# Antibody Fv designs against a Rhodospirillales ribbon-helix-helix protein

The starting design was an antibody Fv modelled against a ribbon-helix-helix domain-containing protein from Rhodospirillales.

Target: MPPRSKRLSGNATPGESPQIIRNVTVLGQRTSVRLEPEMWDALLDVCRREGRSVHEVCSRIAQAKPPAASLTAAIRVFLLSYFRRAATEQGHARAGHGDGRAGVMERTFPGTPATPLSPPASAVPLPPSS

Starting design: VH: QVQLQESGPGLVKPSETLSLTCTVSGFSMGVDQSHWVRQAPGKGLEWLGVIPDKGTPIYNTPFTSRLTISVDTSKNQFSLKLSSVTAADTAVYYCAREDLDQEFHWGQGTLVTVSS VL: EIVLTQSPDFQSVTPKEKVTITCRASQSVDDRLHWYQQKPDQSPKLLIKHASTLESGIPSRFSGSGSGTDFTLTINSLEAEDAATYYCQQIKSFPITFGQGTKLEIK

This is the structural model for those sequences.
């Protein structure tokens, strides 16, 4: 799919998580990066926590990634690793992981347009990704 | 909402250093990039350079020896210094902030005249 | 460096006419091209972003098209207030460059 529509209209297809194209300067080069909103939020969270610009963080990821890996794939792996290394058993317990009583799978996935979390929360199907 | 205001002397003597500051409201730590652009009277727009927050500036080639762009995130300011000015450096100087959608948010511009 | 060449440099136009301004890039800029309007003693005003997206608050008589190396700004039914100088800007790569400008005047 060509990135011809770099400016997504404000109208995502119902049931899909829209991807957002933004431009960052990576190692002195202007680079288009296409990520889900949740990934952008996570990346900017890392930038705030580390006191570094998004341009610097993406540059370091680009330097560290295997040559065959795309930048966006490397960003996603970096974000997973960053937040997973911060995970604690106490944090999992607060989130209800492994307790068997809550709709944790549904709460973890990116949602469709807002639906009340009354029972049964597990009834909402996961929208297809790209 | 991003708002930008240039400040600095409107008159600079030849061979001295032109120094401008842009004060930004709505400064977004770590996402926007800070640009300087100038326009000589009756002429077109000329990009001078950019600095990401806490990054290394990138300068347009003719200016690499004379231009310094810096940012002070604690004051929500970024600055331009252009050394060894001549009459050819007389221009309206604009600061601009570029967001991640590559939209520029421009200041109102300030005329700097280089004259004896 | 990517050179942007606008055409025409100058055009005298009658109100209500359709006006077309072109911008040609020396190499592909994909859709990373903006159009600005500038009136005397004012900063540039963004009209069209990313080749074809109308900026909020800009009248719908303005439109942009093109990708790659050839871009067009169109004013459908020119109004007197549209007398200004128009610039294209590529934001694909550093150095950021502008076209030389197109001055529109009202007959």
């Amino acid at each position: 799919m060509p990135p011809r529509s770099k400016r997504l209209s404000g109208n995502a297809t119902p049931g899909e998580s829209p991807q957002i194209i933004r431009n960052v300067t990576v190692l002195g080069q202007r680079t288009s990066v296409r990520l889900e909103p949740e990934m952008w939020d996570a990346l900017l969270d890392v930038c705030r926590r580390e006191g570094r610009s998004v341009h610097e963080v993406c540059s370091r990821i680009a330097q560290a990634k295997p040559p065959a890996a795309s930048l966006t794939a490397a960003i996603r792996v970096f974000l997973l690793s960053y937040f997973r290394r911060a995970a604690t058993e106490q944090g999992h317990a607060r989130a209800g992981h492994g307790d068997g009583r809550a709709g944790v799978m549904e709460r973890t996935f990116p949602g469709t347009p807002a639906t009340p979390l009354s029972p049964p929360a597990s009834a909402v199907p996961l929208p297809p990704s790209s | 909402q991003v708002q930008l205001q240039e400040s600095g002397p409107g008159l600079v003597k030849p061979s001295e250093t032109l120094s401008l500051t842009c004060t930004v409201s709505g400064f977004s730590m770590g996402v926007d990039q800070s640009h300087w652009v100038r326009q000589a009277p009756g002429k077109g727009l000329e990009w001078l350079g950019v600095i990401p927050d806490k990054g290394t500036p990138i300068y347009n080639t003719p200016f690499t020896s004379r231009l310094t762009i810096s940012v002070d995130t604690s004051k929500n300011q970024f600055s331009l210094k252009l050394s060894s000015v001549t009459a050819a450096d007389t221009a309206v100087y604009y600061c601009a902030r570029e967001d991640l959608d590559q939209e520029f948010h421009w200041g109102q511009g300030t005329l700097v005249t280089v004259s004896s | 460096e990517i050179v942007l060449t606008q055409s025409p440099d100058f055009q005298s136009v009658t109100p209500k006419e359709k006006v077309t301004i072109t911008c040609r890039a020396s190499q592909s800029v994909d859709d990373r091209l903006h159009w600005y309007q500038q009136k005397p003693d004012q900063s540039p005003k963004l009209l069209i972003k990313h080749a074809s997206t109308l900026e909020s608050g800009i009248p719908s008589r303005f439109s942009g098209s093109g990708s790659g190396t050839d871009f067009t700004l169109t004013i459908n039914s020119l109004e007197a207030e549209d007398a200004a100088t128009y610039y294209c800007q590529q934001i694909k790569s550093f150095p950021i460059t502008f076209g030389q400008g197109t001055k529109l005047e009202i007959k």

H: and L: mark the binder's heavy and light chains, each numbered sequentially, and residues without a prefix are the target's. All structures were computed, and each swap's effect was inferred from the predicted interface rather than measured.

The Fv sat across the target's strands and a neighbouring helix. On the strands, H:Leu100 and H:Gln102 of CDR-H3 covered Arg22 and Asn23, while Arg30 formed a salt bridge with H:Glu98 and lay against CDR-L3. At the helix, CDR-H1 made backbone hydrogen bonds to Val54 and His55. Each design was made from the best one so far, called the template.

## The heavy-chain loops

The first design carried H:D101E, and the predicted verdict was an equivalent binder. The CDR-H3 aspartate had only grazed Arg22, and the longer glutamate only grazed Pro2, so neither acid seemed to contribute much in this pose. The template was unchanged.

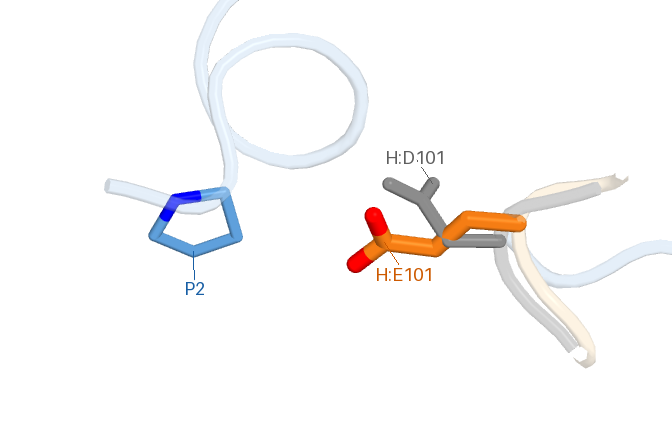
H:D101E near Pro2, with the old side chain in gray, the new one in orange and the target in blue. The close-ups each come from a single predicted structure, whose polar contacts are dashed; the text counts only contacts that most of the models share.

Owing to H:Q33M and H:I58V, the modelled complex weakened. H:Gln33 had hydrogen-bonded to Thr25 and rested on His55, while H:Ile58 in CDR-H2 lay against Gly28. Methionine cannot replace the amide's hydrogen bonding, a plausible cost, but no reliable pose emerged to show what either new residue did. The pair was dropped.

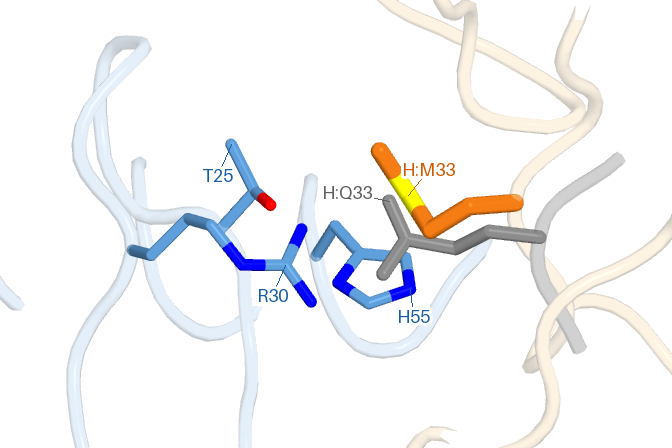
H:Q33M with Thr25, Arg30 and His55.

With H:V31Q and H:L100V, predicted binding came out far weaker than for the template. H:Val31 had bonded to His55 through its backbone, and H:Leu100 had leaned on Arg22 while sharing a main-chain hydrogen bond with Asn23. The new Fv could not be placed with confidence, leaving the cause unresolved, and neither swap was kept.

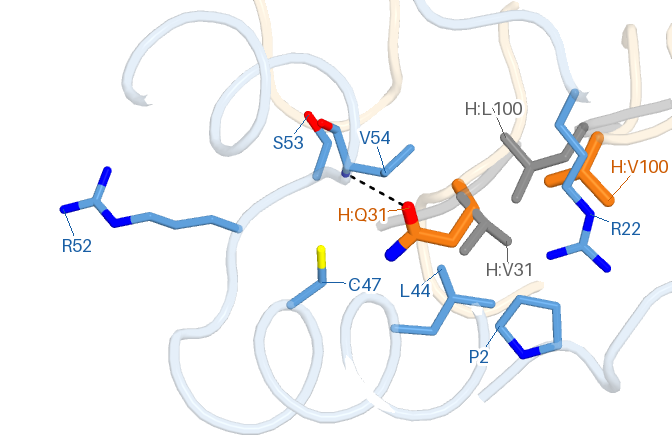
H:V31Q and H:L100V among target residues including Arg22, Leu44 and Val54.

## The strands around Asn23 and Arg30

Introduced into the template, H:Q102D and L:F94Y boosted predicted binding. H:Asp102 stayed against Asn23 and hydrogen-bonded to its backbone. L:Tyr94 kept the ring's contacts with Thr25 and Arg30, reached Gln29 and added a hydrogen bond to Thr25, as its extra hydroxyl allows. Elsewhere, H:Pro52 met Thr25 and the L:Ile91 backbone bonded to Asn23. Either swap could have helped, and both entered the template.

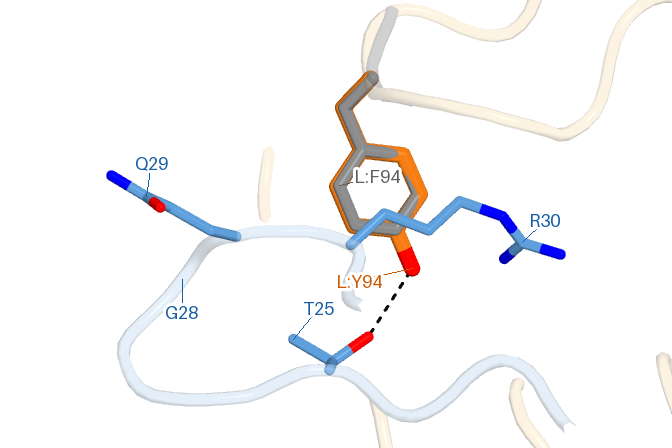
L:F94Y with Thr25, Gly28, Gln29 and Arg30, the old binder laid onto the new pose.

L:I91D rendered the binder less potent in the prediction. The aspartate kept the backbone bond to Arg30 and added a salt bridge to it, but the bond to Asn23 disappeared and L:Ile96 came off Arg30. That arginine already had an acidic partner in H:Glu98, so another here may not have repaid the lost packing and the cost of shedding water. Isoleucine stayed.

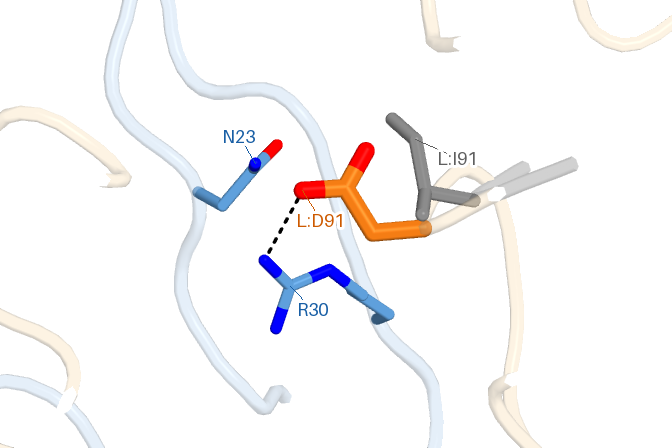
L:I91D with Asn23 and Arg30.

For the design with L:I91T and L:K92S, the computed verdict was a comparable binder. Threonine preserved the backbone bond to Arg30, though not to Asn23, and L:Ser92 skimmed Arg30 just as lysine had. The pose moved, exchanging some packing, including H:Leu100 on Leu44, for other contacts such as a hydrogen bond from L:Tyr94 to Arg30. These changes apparently balanced, and the template stood.

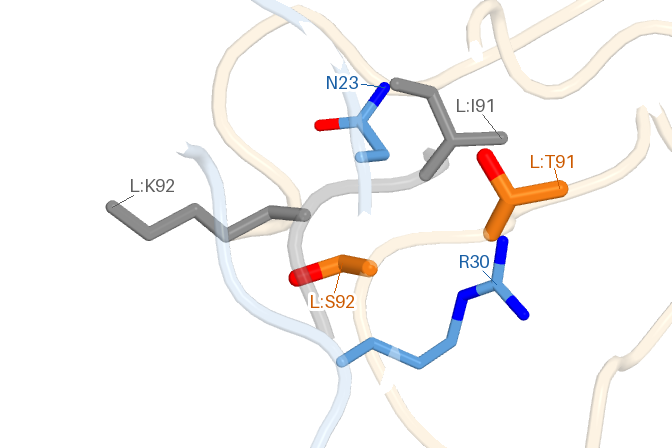
L:I91T and L:K92S with Asn23 and Arg30.

## The helical patch beside CDR-H1

Owing to H:G30F, the predicted complex strengthened. Glycine had offered only a main-chain hydrogen bond with Val54. Phenylalanine retained it and settled against Cys47 and Arg48 on a helix and Gly51 in the following loop. H:Asp53 also gained a hydrogen bond to Ser53, although it came near the like charge of Glu56. The ring probably helped by covering surface that glycine could not reach, and this design became the template.

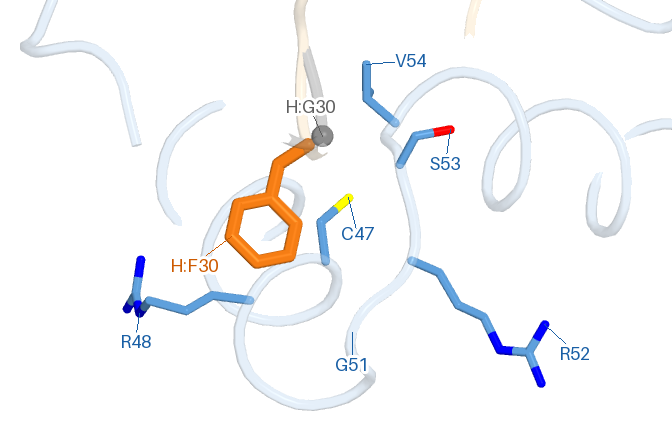
H:G30F with Cys47, Arg48 and the stretch from Gly51 to Val54.

## The polar contacts along the strands

With L:R32L and L:Y94H, modelled binding came out far weaker than for the template. In CDR-L1, arginine had touched Ile21, whereas leucine lay on Arg30. L:His94 gave up the tyrosine's contacts with Thr25, Gln29 and Arg30 for packing and a main-chain bond at Gly28. The Fv shifted, and H:Pro52 left Thr25 and His55. The smaller ring may have anchored the strands poorly, but the swaps' effects could not be separated. Both were discarded.

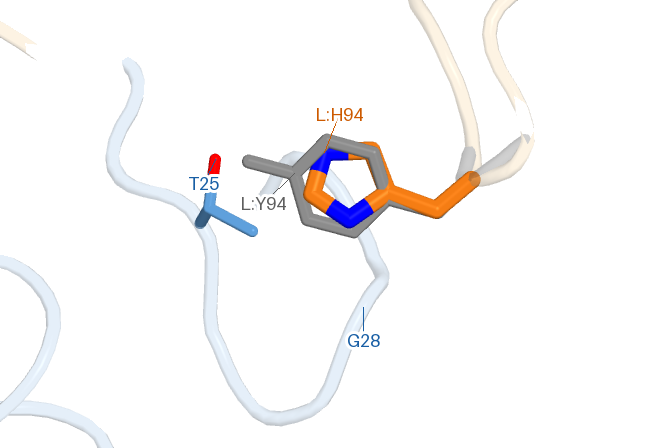
L:Y94H with Thr25 and Gly28, the old binder laid onto the new pose.

Put into the template, the reversion H:D102Q impaired predicted binding. Glutamine still touched Asn23 but lacked the aspartate's hydrogen bond, and as the pose changed, CDR-H2 lost contacts with Thr25 and Ser53. This single swap indicated that H:Asp102 was useful in its own right, and it was retained.

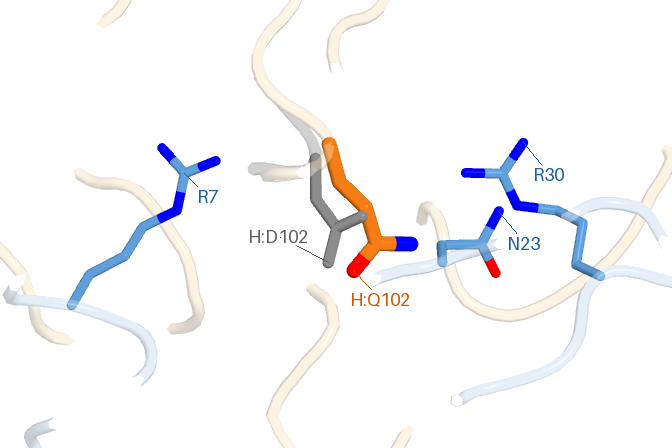
H:D102Q with Arg7, Asn23 and Arg30.

H:L100D and H:D102Y rendered the modelled binder much less potent. H:Leu100 had spanned Arg22 and Leu44. Aspartate gained a salt bridge to Arg22 and a main-chain bond to Asn23 but left Leu44, while H:Asp101 lost the bridge it had by then formed with Arg22. In the shifted pose, H:Tyr102 lay on Asn23 and Arg30 without the earlier hydrogen bond. The pair seemed to sacrifice useful contacts merely to relocate a salt bridge, and was dropped.

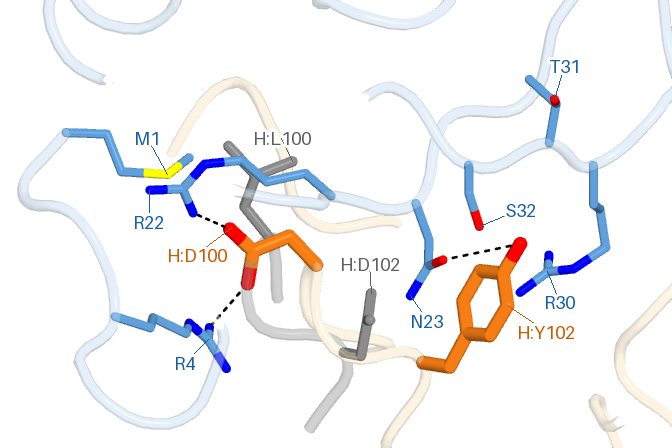
H:L100D and H:D102Y among target residues including Arg22, Asn23 and Arg30.

For H:Q33M alone, the predicted verdict was an impaired binder. Methionine kept the contact with His55 but lost the hydrogen bond to Thr25, and H:Pro52 came away from both residues. This suggested that the site needed a polar tip as well as a chain of suitable length. Glutamine stayed.

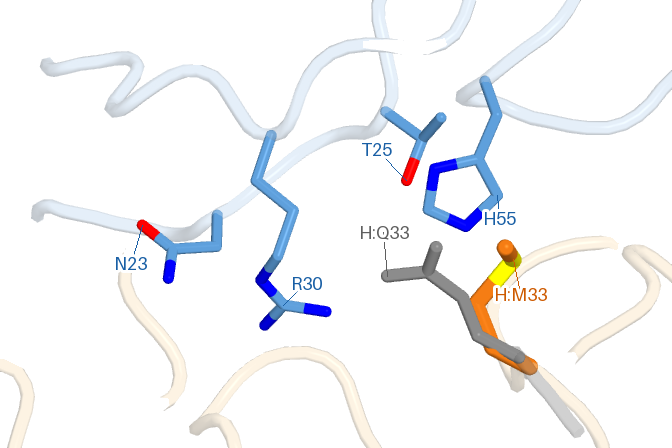
H:Q33M with Asn23, Thr25, Arg30 and His55.

Owing to L:R32G and L:Y94H, the computed complex weakened. Glycine lost the contact with Ile21 and found no lasting replacement. Histidine touched only Arg30, without the tyrosine's hold on Thr25 and Gln29, and a new bridge from H:Asp102 to Arg30 did not make up the difference. Both histidine designs thus pointed toward tyrosine, though each also altered L:Arg32. The template was kept.

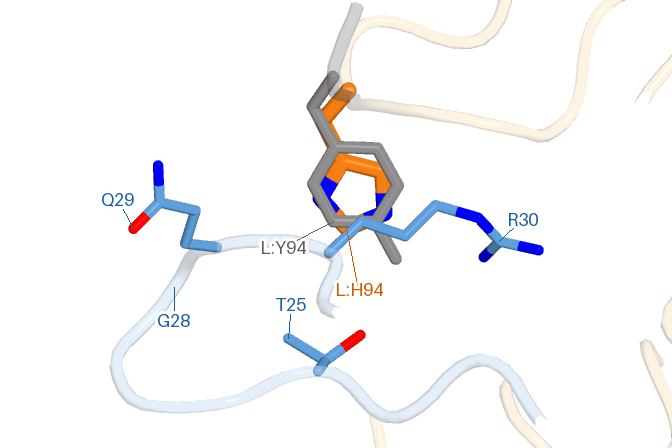
L:Y94H with Thr25, Gly28, Gln29 and Arg30.

## The target's arginines and their surroundings

With H:I58V and L:R32E, predicted binding came out stronger than for the template. Valine sat on Gly28 as isoleucine had. L:Glu32 exchanged the contact with Ile21 for a salt bridge to Arg4, in the N-terminal loop, and hydrogen bonds to Asn23 and Ser32. H:Asp102 now bridged to Arg4 and Arg30, and L:His50 bonded to Arg4. Reversing a positive charge beside this basic surface was the likelier cause, though it was not tested alone. Both swaps were carried forward.

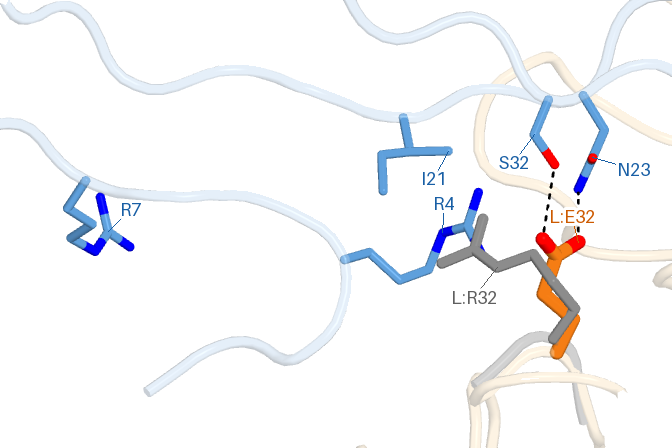
L:R32E with Arg4, Arg7, Ile21, Asn23 and Ser32.

Placed in this template, H:V31T and L:E32Q did not appreciably alter predicted binding. Threonine kept the backbone bond to His55. Glutamine held only Asn23, and the bonds from H:Asp102 and L:His50 to Arg4 also vanished. The contacts did not explain why this cost so little; perhaps replacing L:Arg32 with a residue able to bond to Asn23 had mattered more than capturing Arg4. The template stayed as it was.

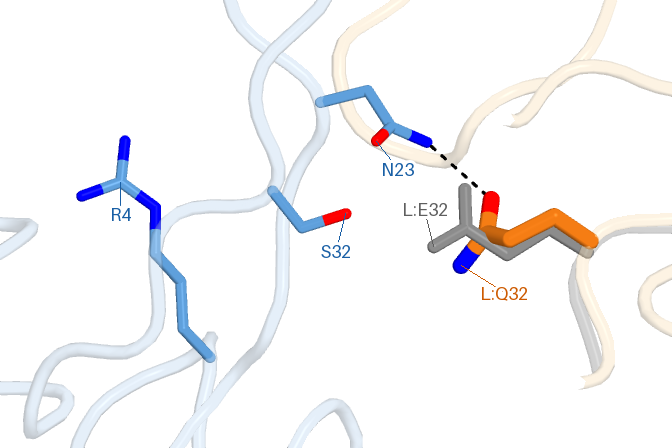
L:E32Q with Arg4, Asn23 and Ser32.

H:V31L and L:I91E lowered the binder's expected potency. Both residues kept their backbone bonds, while leucine added packing on Leu44 and Val54 and glutamate added a salt bridge to Arg30. These gains did not account for the decline, although it echoed L:I91D and suggested again that an acid fitted that position poorly. Neither swap was adopted.

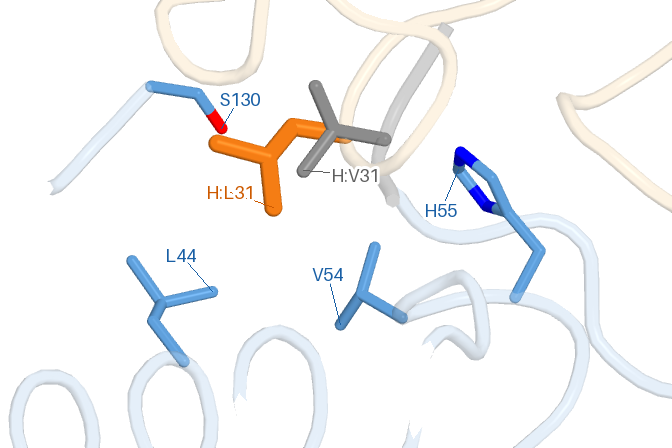
H:V31L with Leu44, Val54, His55 and Ser130.

For H:Q33E with L:Y94F, the modelled verdict was a weaker binder. Glutamate preserved the contacts with Thr25 and His55 and added a bridge to Arg30. Phenylalanine lost the hydrogen bond to Thr25 and the contact with Gln29. The missing hydroxyl, an excess of acids around Arg30, or both could have been responsible. The pair was set aside.

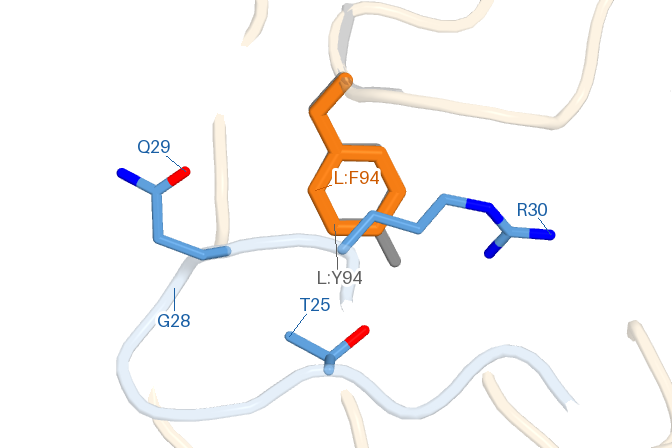
L:Y94F with Thr25, Gly28, Gln29 and Arg30.

Owing to H:D101L, the predicted complex weakened. The aspartate formed a salt bridge with Arg22 in this template, whereas leucine scarcely reached that residue. Since glutamate had been tolerated in the starting design, negative charge appeared to be the useful feature here. Aspartate was kept.

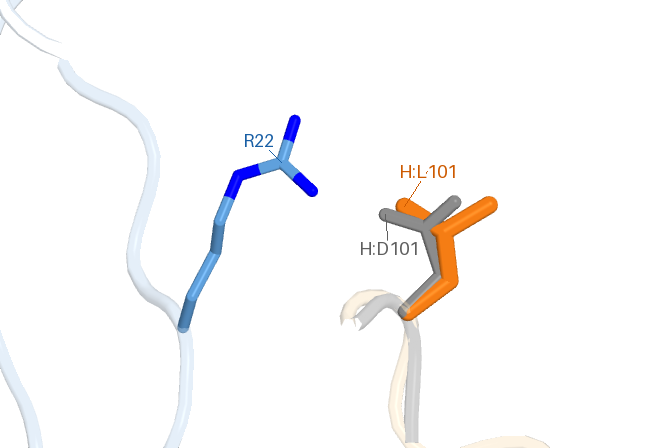
H:D101L with Arg22.

## The whole interface

The best design carried H:G30F, H:I58V, H:Q102D, L:R32E and L:F94Y. It was predicted to bind far better than the starting design, with a confidently modelled interface.

Final design: VH: QVQLQESGPGLVKPSETLSLTCTVSGFSMFVDQSHWVRQAPGKGLEWLGVIPDKGTPVYNTPFTSRLTISVDTSKNQFSLKLSSVTAADTAVYYCAREDLDDEFHWGQGTLVTVSS VL: EIVLTQSPDFQSVTPKEKVTITCRASQSVDDELHWYQQKPDQSPKLLIKHASTLESGIPSRFSGSGSGTDFTLTINSLEAEDAATYYCQQIKSYPITFGQGTKLEIK

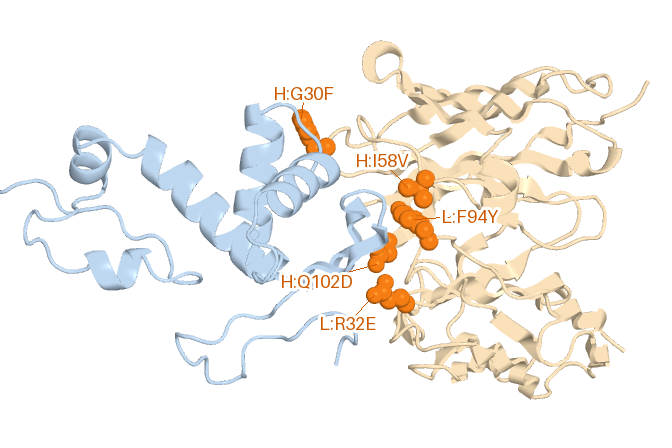
The final complex, with the target in pale blue, the binder in pale orange and the side chains that differ from the start as orange spheres.

The predictions favored acids facing the target's arginines: H:Glu98 at Arg30, H:Asp101 at Arg22, and H:Asp102 at Arg4, Arg30 and Asn23. L:Glu32 also suited this surface, though a design with glutamine there did about as well. Thr25 was best served by the hydrogen bonds of H:Gln33 and L:Tyr94. Nonpolar side chains completed the interface, with H:Phe30 over Cys47, Arg48 and Gly51, H:Leu100 against Arg22 and Leu44, and L:Ile91 and L:Ile96 beside Arg30.

The predictions disfavored designs that gave up a hydrogen bond to Thr25 or removed the charge of H:Asp101 or H:Asp102. They also disfavored adding acids indiscriminately: every design with an acid replacing L:Ile91, H:Gln33 or H:Leu100 gained a salt bridge yet was predicted to bind less well, although most carried a second swap.